# Interface mutations in a minibinder for RNA-binding protein S4

The starting design was a helical minibinder of 89 residues, set against RNA-binding protein S4 from Actinomycetota mainly through its first two helices.

Target sequence: MRDIEVGAGGIRLGQLLKLADLVETGGDAKELIADGEVRVNGEVERRRGRQLVRGDVVALGGRRCRVA

Starting binder sequence: SRAEELRRAIGRDIIRLVNALGMAPEEAERLYERLARRYRRLRPSDAKRAVRELKRLLRRLRSGEVSKEEAIREMFRILDENGDPNAEQ

The predicted pose of the binder on its target:
């Protein structure tokens, strides 16, 4: 599981998916999040703007990353 | 471009298919990486058929019409086959 370093201001879910290369575009992130394909800490998250904090685990399509 | 749009559609449907399989995280990650290497190399001429076949496969997997094992074989067939037939016969 990869750790993704973020700045002091944290990161929103859609931004994290792009930063971690889990999606190629913001449009892909928006679509997959809205469809319920993305989980945060094991639960489906449908809000692209969900604010993530250090320790959060994001999963998509079998891939996982952790906010660090 | 049209080819890039088709490739991205394939990628999204692969993500949906792997999610629908419900496998252990490490296993799913390895499967995704194998699938991704294939769809990233698809020629544009092959991509349109692959999109149609993957969407049909997703519907069948979600409805229980195909088994998880069959869906995995079909994903590889569709991508290798646009396409190399699976040699595991």
């Amino acid at each position: 599981m990869r750790d993704i370093e973020v700045g002091a201001g944290g990161i929103r879910l859609g931004q994290l998916l792009k930063l971690a290369d889990l999606v190629e575009t913001g449009g892909d992130a928006k679509e997959l999040i809205a469809d319920g394909e993305v989980r945060v800490n094991g639960e489906v998250e449908r809000r692209r703007g969900r604010q993530l904090v250090r320790g959060d685990v994001v999963a998509l399509g079998g891939r996982r990353c952790r906010v660090a | 471009s049209r080819a890039e749009e088709l490739r991205r559609a394939i990628g999204r449907d692969i993500i949906r298919l792997v999610n629908a399989l419900g496998m252990a995280p490490e296993e799913a990650e390895r499967l995704y990486e194998r699938l991704a290497r294939r769809y990233r190399r698809l020629r544009p001429s092959d991509a349109k058929r692959a999109v149609r076949e993957l969407k049909r496969l997703l519907r069948r997997l979600r409805s229980g019409e195909v088994s998880k094992e069959e869906a995995i074989r079909e994903m590889f067939r569709i991508l290798d086959e646009n396409g190399d037939p699976n040699a595991e016969q």

Every structure here was predicted, and every binding outcome was computed from those models rather than measured.

Binder helix 1 lay along an acidic stretch of the target. Its Arg7 formed a salt bridge with target Glu24, and its Arg8 rested against target Thr25. Binder Arg12 paired with Asp28 and Glu31 on a target helix and touched Leu32, while binder Arg16 paired with target Glu31 and Asp35 and leaned on Glu37. Binder Ile15 sat against target Leu32 and Leu60, and binder Val18 against target Gly61. Binder Asn19 hydrogen-bonded to the target backbone at Glu37 and Gly61, and to the Glu37 side chain.

On helix 2, binder Pro25, Ala28 and Tyr32 met target Arg64, Gly62 and Arg63, respectively, and binder Glu29 shared a backbone hydrogen bond with target Gly62. From helix 3, binder Arg62 formed a salt bridge with target Glu37. All mutations below were in the binder, each variant being built on the current lead, the best design up to that point.

## The acidic helix and the turn around target Gly62

The first variant had glutamate in place of Arg16 and glutamine in place of Tyr32, and its predicted affinity was far lower than the starting design's. No reliable bound arrangement emerged. Arg16 had faced target Glu31, Asp35 and Glu37, so a carboxylate there would probably be repelled. Glutamine also removed the aromatic ring that had lain against target Arg63. Either change could have contributed, and the starting design remained the lead.

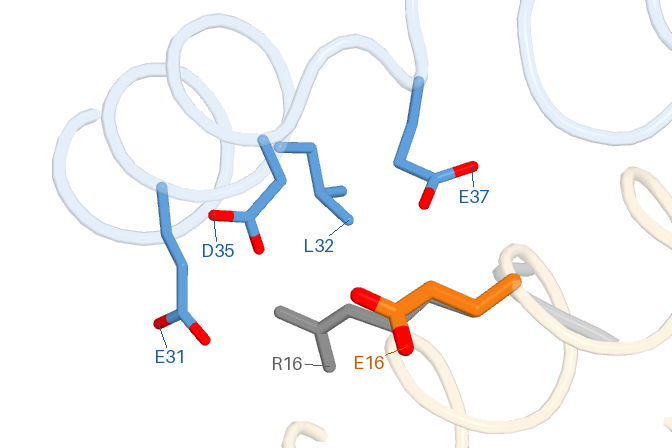
Glutamate in place of binder Arg16, overlaid on the earlier pose near target Glu31, Leu32, Asp35 and Glu37, with the old side chain gray, the new one orange and target residues blue. In every panel, a dashed line is a polar contact in that particular model; the discussion ignores those that don't recur across predictions.

With tryptophan in place of Pro25 and threonine in place of Glu29, predicted binding was reduced. Trp25 kept the contact with target Arg64 and also reached Gly62. Thr29 still hydrogen-bonded to the Gly62 backbone, though the earlier backbone-to-backbone bond was gone. Helix 2 may have fitted the turn less comfortably despite the added contact, and neither mutation was kept.

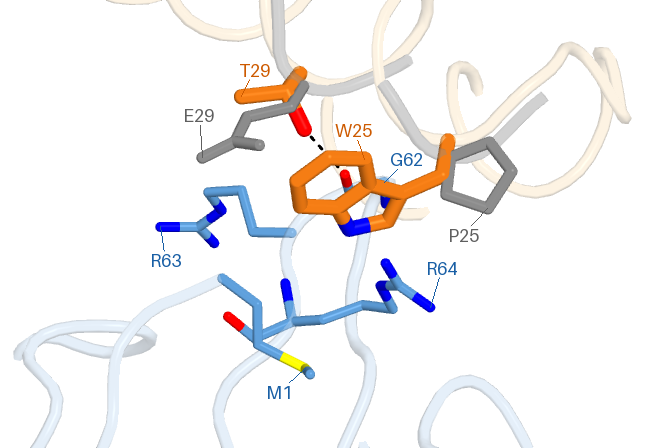
Tryptophan in place of binder Pro25 and threonine in place of Glu29, with target Met1, Gly62, Arg63 and Arg64.

Tyrosine in place of Ala28, together with alanine in place of Leu57, was predicted to be severely damaging. The binder could no longer be placed with confidence. Ala28 had sat directly against target Gly62, and such a close approach to the backbone probably left little room for a ring. Leu57, on helix 3, had made no lasting target contact, but shortening it might have loosened the binder's own fold.

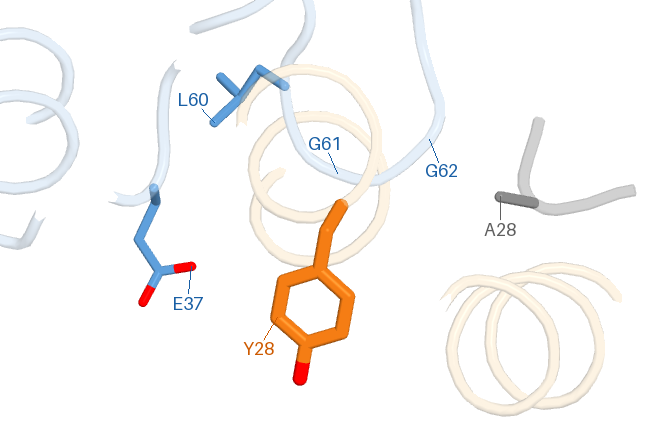
Tyrosine in place of binder Ala28, overlaid on the earlier pose with target Glu37, Leu60, Gly61 and Gly62.

## The start of helix 1 and target Glu24

A variant with histidine in place of Arg7 and tryptophan in place of Glu26 was expected to be a weaker binder than the starting design. The salt bridge from position 7 to target Glu24 disappeared, as might be expected for a shorter and mostly neutral side chain. Position 26 had no steady contact before or after. The lost charge pair was the more direct explanation, although it was not tested alone.

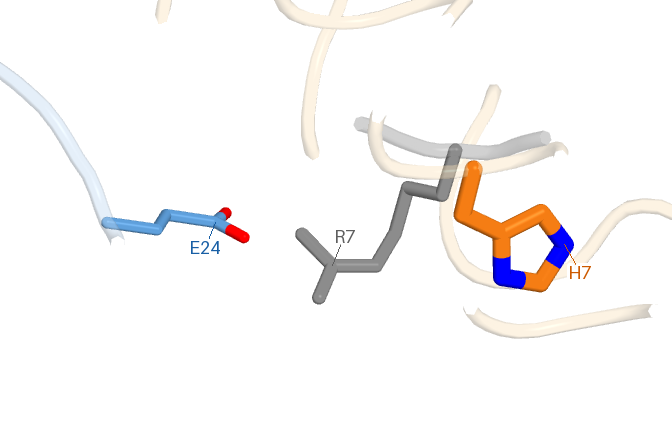
Histidine in place of binder Arg7, with target Glu24.

With arginine in place of Glu4 and glutamate in place of Arg52, predicted affinity rose. Glu4 had not engaged the target, whereas Arg4 formed a salt bridge with target Glu24. Position 52, on helix 3, stayed out of the interface. Turning a negative charge positive near an acidic loop plausibly helped, though the two mutations were not separated. Both were carried forward in what became the current lead.

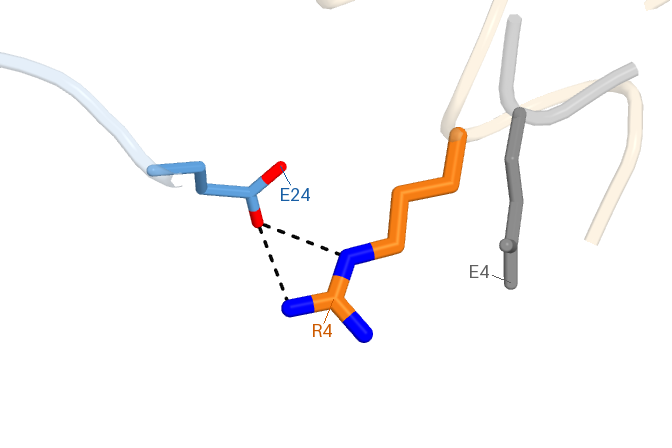
Arginine in place of binder Glu4, with target Glu24.

## The glycine turn and the neighboring leucines

Aspartate in place of Glu29 sharply reduced predicted binding. In the current lead, Glu29 had rested against target Gly62, but the variant gave no trustworthy pose. Aspartate keeps the charge while being one methylene shorter and less favorable in a helix. Lost reach or a disturbed helix 2 could therefore explain the result, and either would fit the earlier variant containing threonine, another short residue that is a poor helix former.

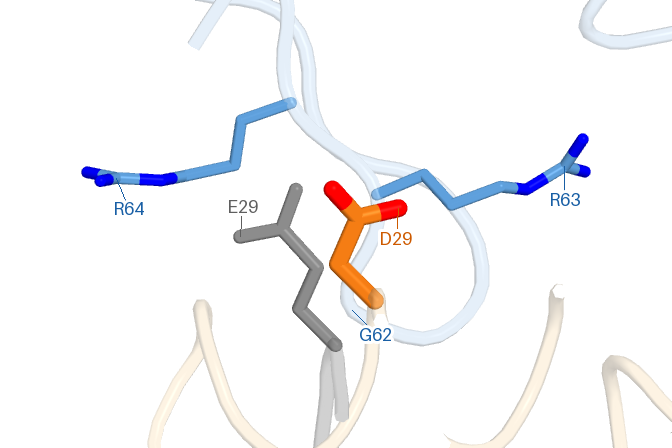
Aspartate in place of binder Glu29, with target Gly62, Arg63 and Arg64.

Leucine in place of Ile15, combined with tyrosine in place of Ala28, gave a much lower predicted affinity. The docking became uncertain. Ile15 had nestled against target Leu32 and Leu60, while Ala28 only grazed target Gly61 and Gly62 in this lead. Leucine branches differently and might have fitted less well. However, Tyr28 had already appeared in a variant with a similar outcome, so this said little about leucine itself.

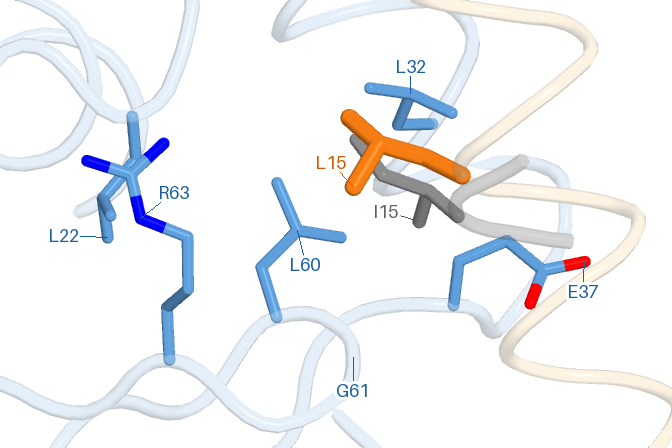
Leucine in place of binder Ile15, with target Leu22, Leu32, Glu37, Leu60, Gly61 and Arg63.

The variant with tyrosine in place of Arg4 and tryptophan in place of Ile15 was expected to be a far weaker binder. It produced no convincing complex. Tyrosine could not replace the salt bridge to target Glu24, and the bulky indole may have been too large for the space beside target Leu32 and Leu60. Without a dependable structure, that crowding remained an inference.

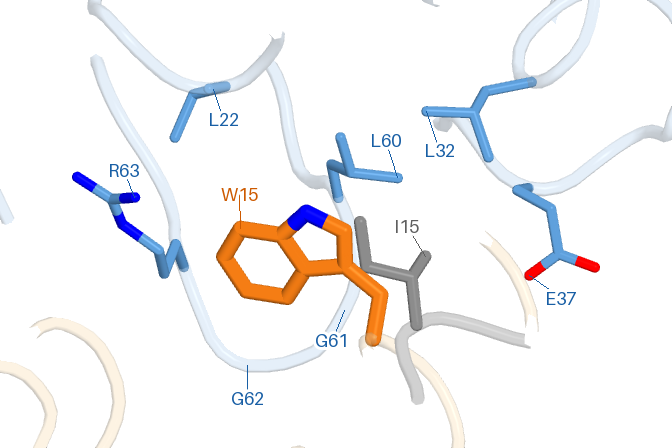
Tryptophan in place of binder Ile15, with target Leu22, Leu32, Glu37, Leu60, Gly61, Gly62 and Arg63.

## Charges facing the target's acidic side chains

When glutamate was put in place of Arg4 and glutamine in place of Met23, predicted affinity fell steeply. The model did not settle on a credible binding mode. Reversing the charge removed the partner for target Glu24, yet the starting design had docked with Glu4, so this seemed an incomplete explanation. Met23 had no steady target contact, but from the loop between helices 1 and 2 it may have helped to position them.

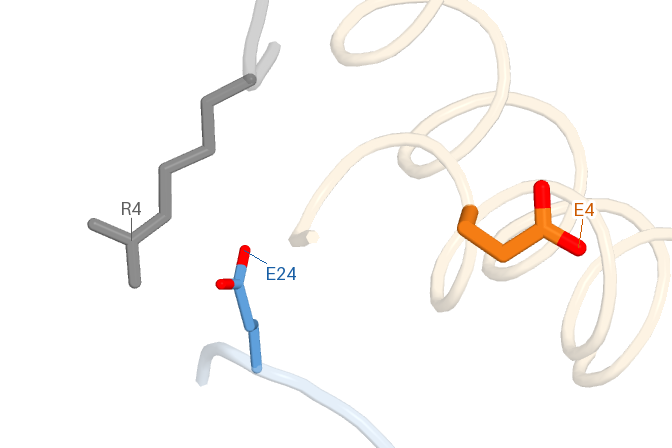
Glutamate in place of binder Arg4, overlaid on the earlier pose with target Glu24.

Asparagine in place of Arg62 was predicted to be damaging. The arginine had reached from helix 3 to form a salt bridge with target Glu37, and the short, neutral asparagine made no persistent contact. As a single mutation, it gave fairly direct support for a long, positive side chain here.

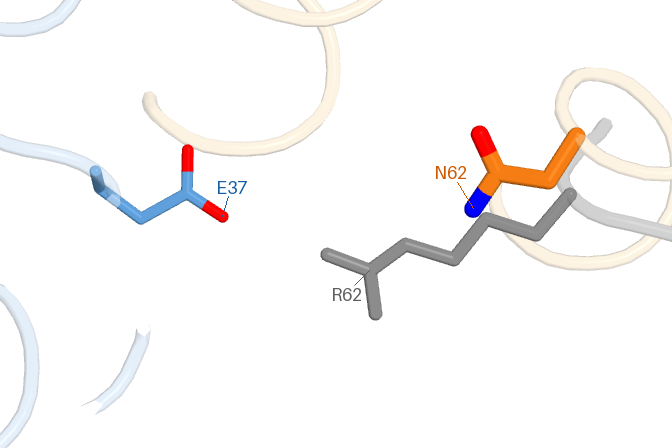
Asparagine in place of binder Arg62, with target Glu37.

Glutamate in place of Arg4, this time with glutamate in place of Pro85, lowered predicted affinity. Target Glu24 lost both its salt bridge to position 4 and its packing against binder Arg8. Position 85, in a loop, did not engage the target in either form. Binder Asn19 and Ala28 gained packing against target Gly61 and Gly62, respectively, but that apparently did not compensate.

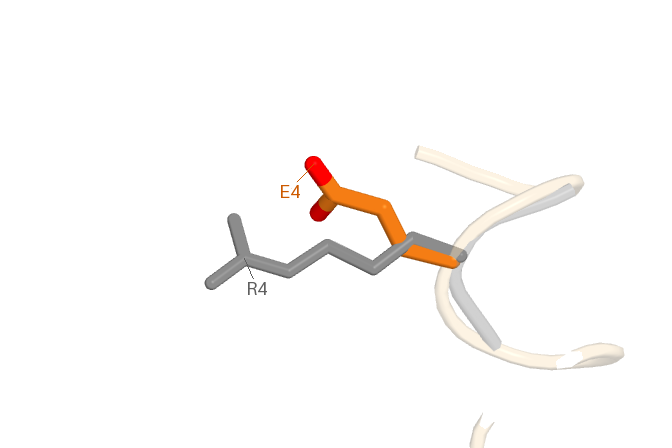
Glutamate in place of binder Arg4, with the old binder overlaid on the new pose and no target residue near enough to draw.

For glutamate in place of Arg4 paired with alanine in place of Pro44, predicted binding was reduced. The bridge to target Glu24 went again, along with the one between binder Arg8 and target Asp28. Position 44, on helix 3, had no stable contact either way. All three reversions to Glu4 thus trailed the current lead, suggesting that an acid was unwelcome there, although each carried a second mutation.

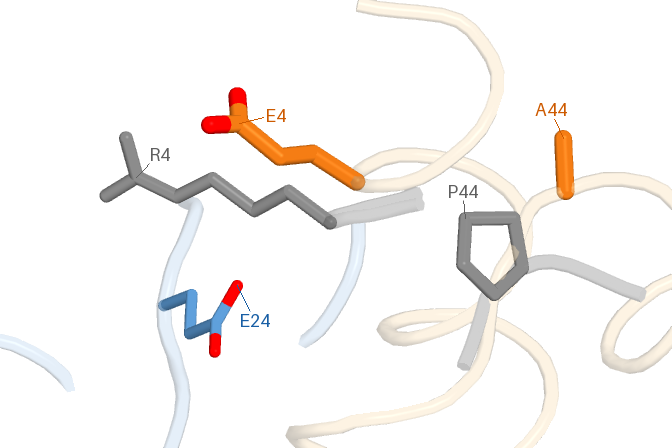
Glutamate in place of binder Arg4 and alanine in place of Pro44, with target Glu24.

Histidine in place of Arg16 was predicted to be highly damaging. Arginine had bridged target Glu31 and Asp35 while lying against Glu37, and without it no well-defined pose was found. Histidine probably lacked both the reach and the charge to serve this acidic cluster. That reading also fitted the earlier variant with glutamate at this position.

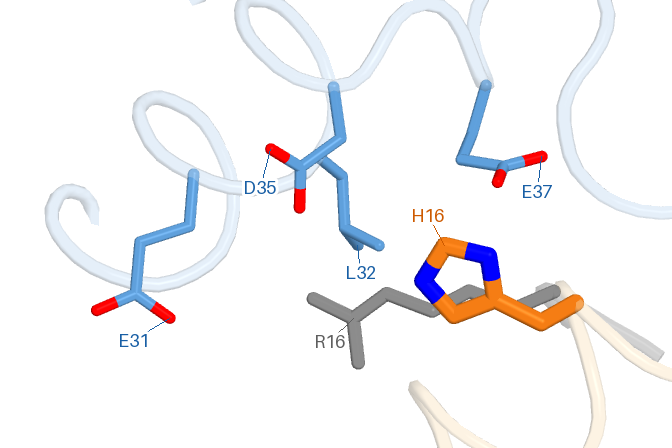
Histidine in place of binder Arg16, with target Glu31, Leu32, Asp35 and Glu37.

## Along helix 1

Glutamate in place of Leu6 was predicted to be advantageous. Neither side chain made a steady target contact, but the interface shifted elsewhere. Binder Asn19 gained packing against target Gly61, and binder Ala28 against target Gly62, while the salt bridges from binder Arg4 to target Glu24 and from binder Arg8 to target Asp28 were lost. These contacts did not readily explain the gain, though they showed that the Arg4 bridge was dispensable. Glu6 joined Arg4 and Glu52 in the current lead.

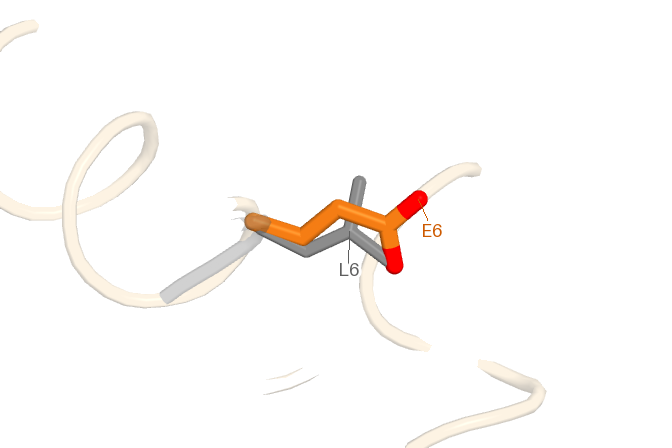
Glutamate in place of binder Leu6, with the old binder overlaid on the new pose and no target residue near enough to draw.

With alanine in place of Asp13 and leucine in place of Phe76, predicted binding improved. Neither position 13 on helix 1 nor position 76 on helix 4 held a target contact before or after. Binder Arg8 regained its bridge to target Asp28 and rested on Thr25, and binder Ile15 extended its packing to target Gly61. The packing just gained by binder Asn19 and Ala28 disappeared. Removing an acid beside binder Arg12 and Arg16 might have suited the negative target surface, or Leu76 might have adjusted the fold. Both mutations were carried forward.

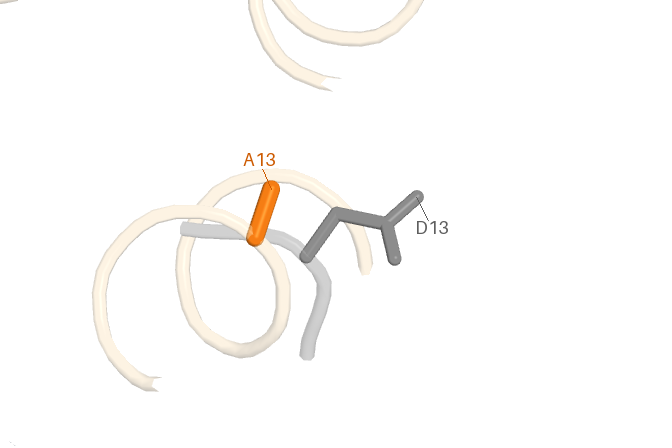
Alanine in place of binder Asp13, with no target residue near enough to draw.

Serine in place of Asn19 left predicted affinity far below that of the current lead. Serine still hydrogen-bonded to the side chain of target Glu37, but the bonds to the target backbone at Glu37 and Gly61 were gone. Binder Arg8 and Arg16 lost their bridges to target Asp28 and Glu37, respectively, and binder Ile15 lost touch with target Gly61, although binder Ala28 regained target Gly62. Asparagine's longer amide, with separate donor and acceptor atoms, probably held the helix in register in a way that a hydroxyl could not. Asn19 was retained.

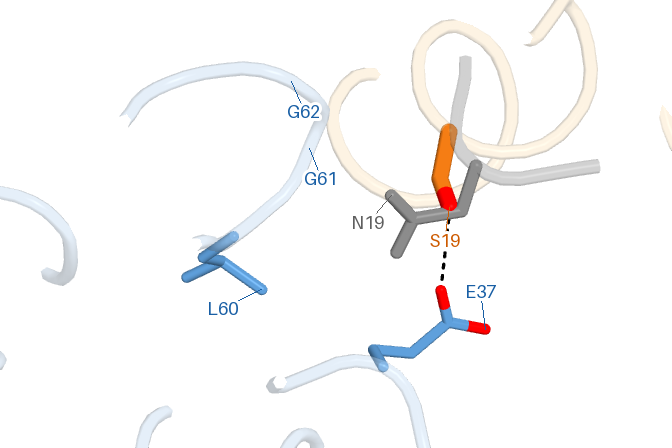
Serine in place of binder Asn19, with target Glu37, Leu60, Gly61 and Gly62.

## The whole interface

The best design overall had arginine in place of Glu4, glutamate in place of Leu6, alanine in place of Asp13, glutamate in place of Arg52 and leucine in place of Phe76. It was expected to be a much stronger binder than the starting design, and its interface was modelled with confidence. None of the mutated residues made a steady target contact in that model, so their benefit was probably indirect.

Final binder sequence: SRAREERRAIGRAIIRLVNALGMAPEEAERLYERLARRYRRLRPSDAKRAVEELKRLLRRLRSGEVSKEEAIREMLRILDENGDPNAEQ

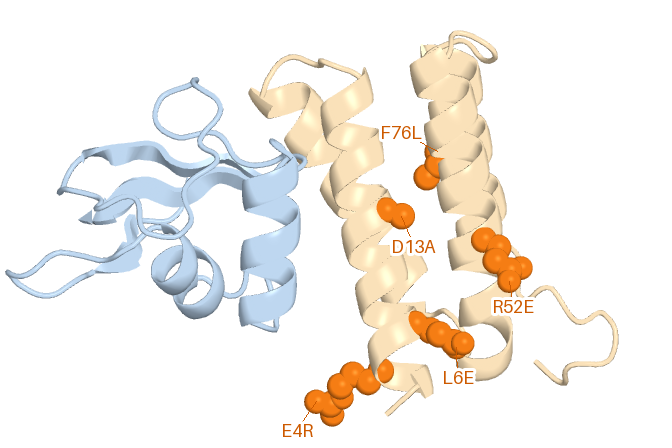
The whole final complex, with the target pale blue, the binder pale orange and side chains that differ from the start as orange spheres.

For this target, the predictions favored long, positive side chains facing the acidic surface: binder Arg8 and Arg12 toward target Asp28, binder Arg12 and Arg16 toward Glu31, Arg16 also toward Asp35 and Glu37, and binder Arg62 toward Glu37. They also favored asparagine at binder position 19, bonded to the target backbone. Single mutations supported Arg16, Asn19 and Arg62 most directly. Beside these polar contacts, binder Ile15 and Val18 supplied compact hydrophobic packing over target Leu32, Leu60 and Gly61, while binder Pro25 and Tyr32 covered target Gly62 to Arg64.

The predictions argued against shortening binder Arg16, Asn19 or Arg62, and against even the conservative aspartate in place of Glu29. Less certainly, because these mutations came in pairs, they disfavored large aromatics at binder positions 15, 25 and 28, histidine at position 7 and an acid at position 4. Every predicted gain left the central contact residues intact and came from changing positions around them.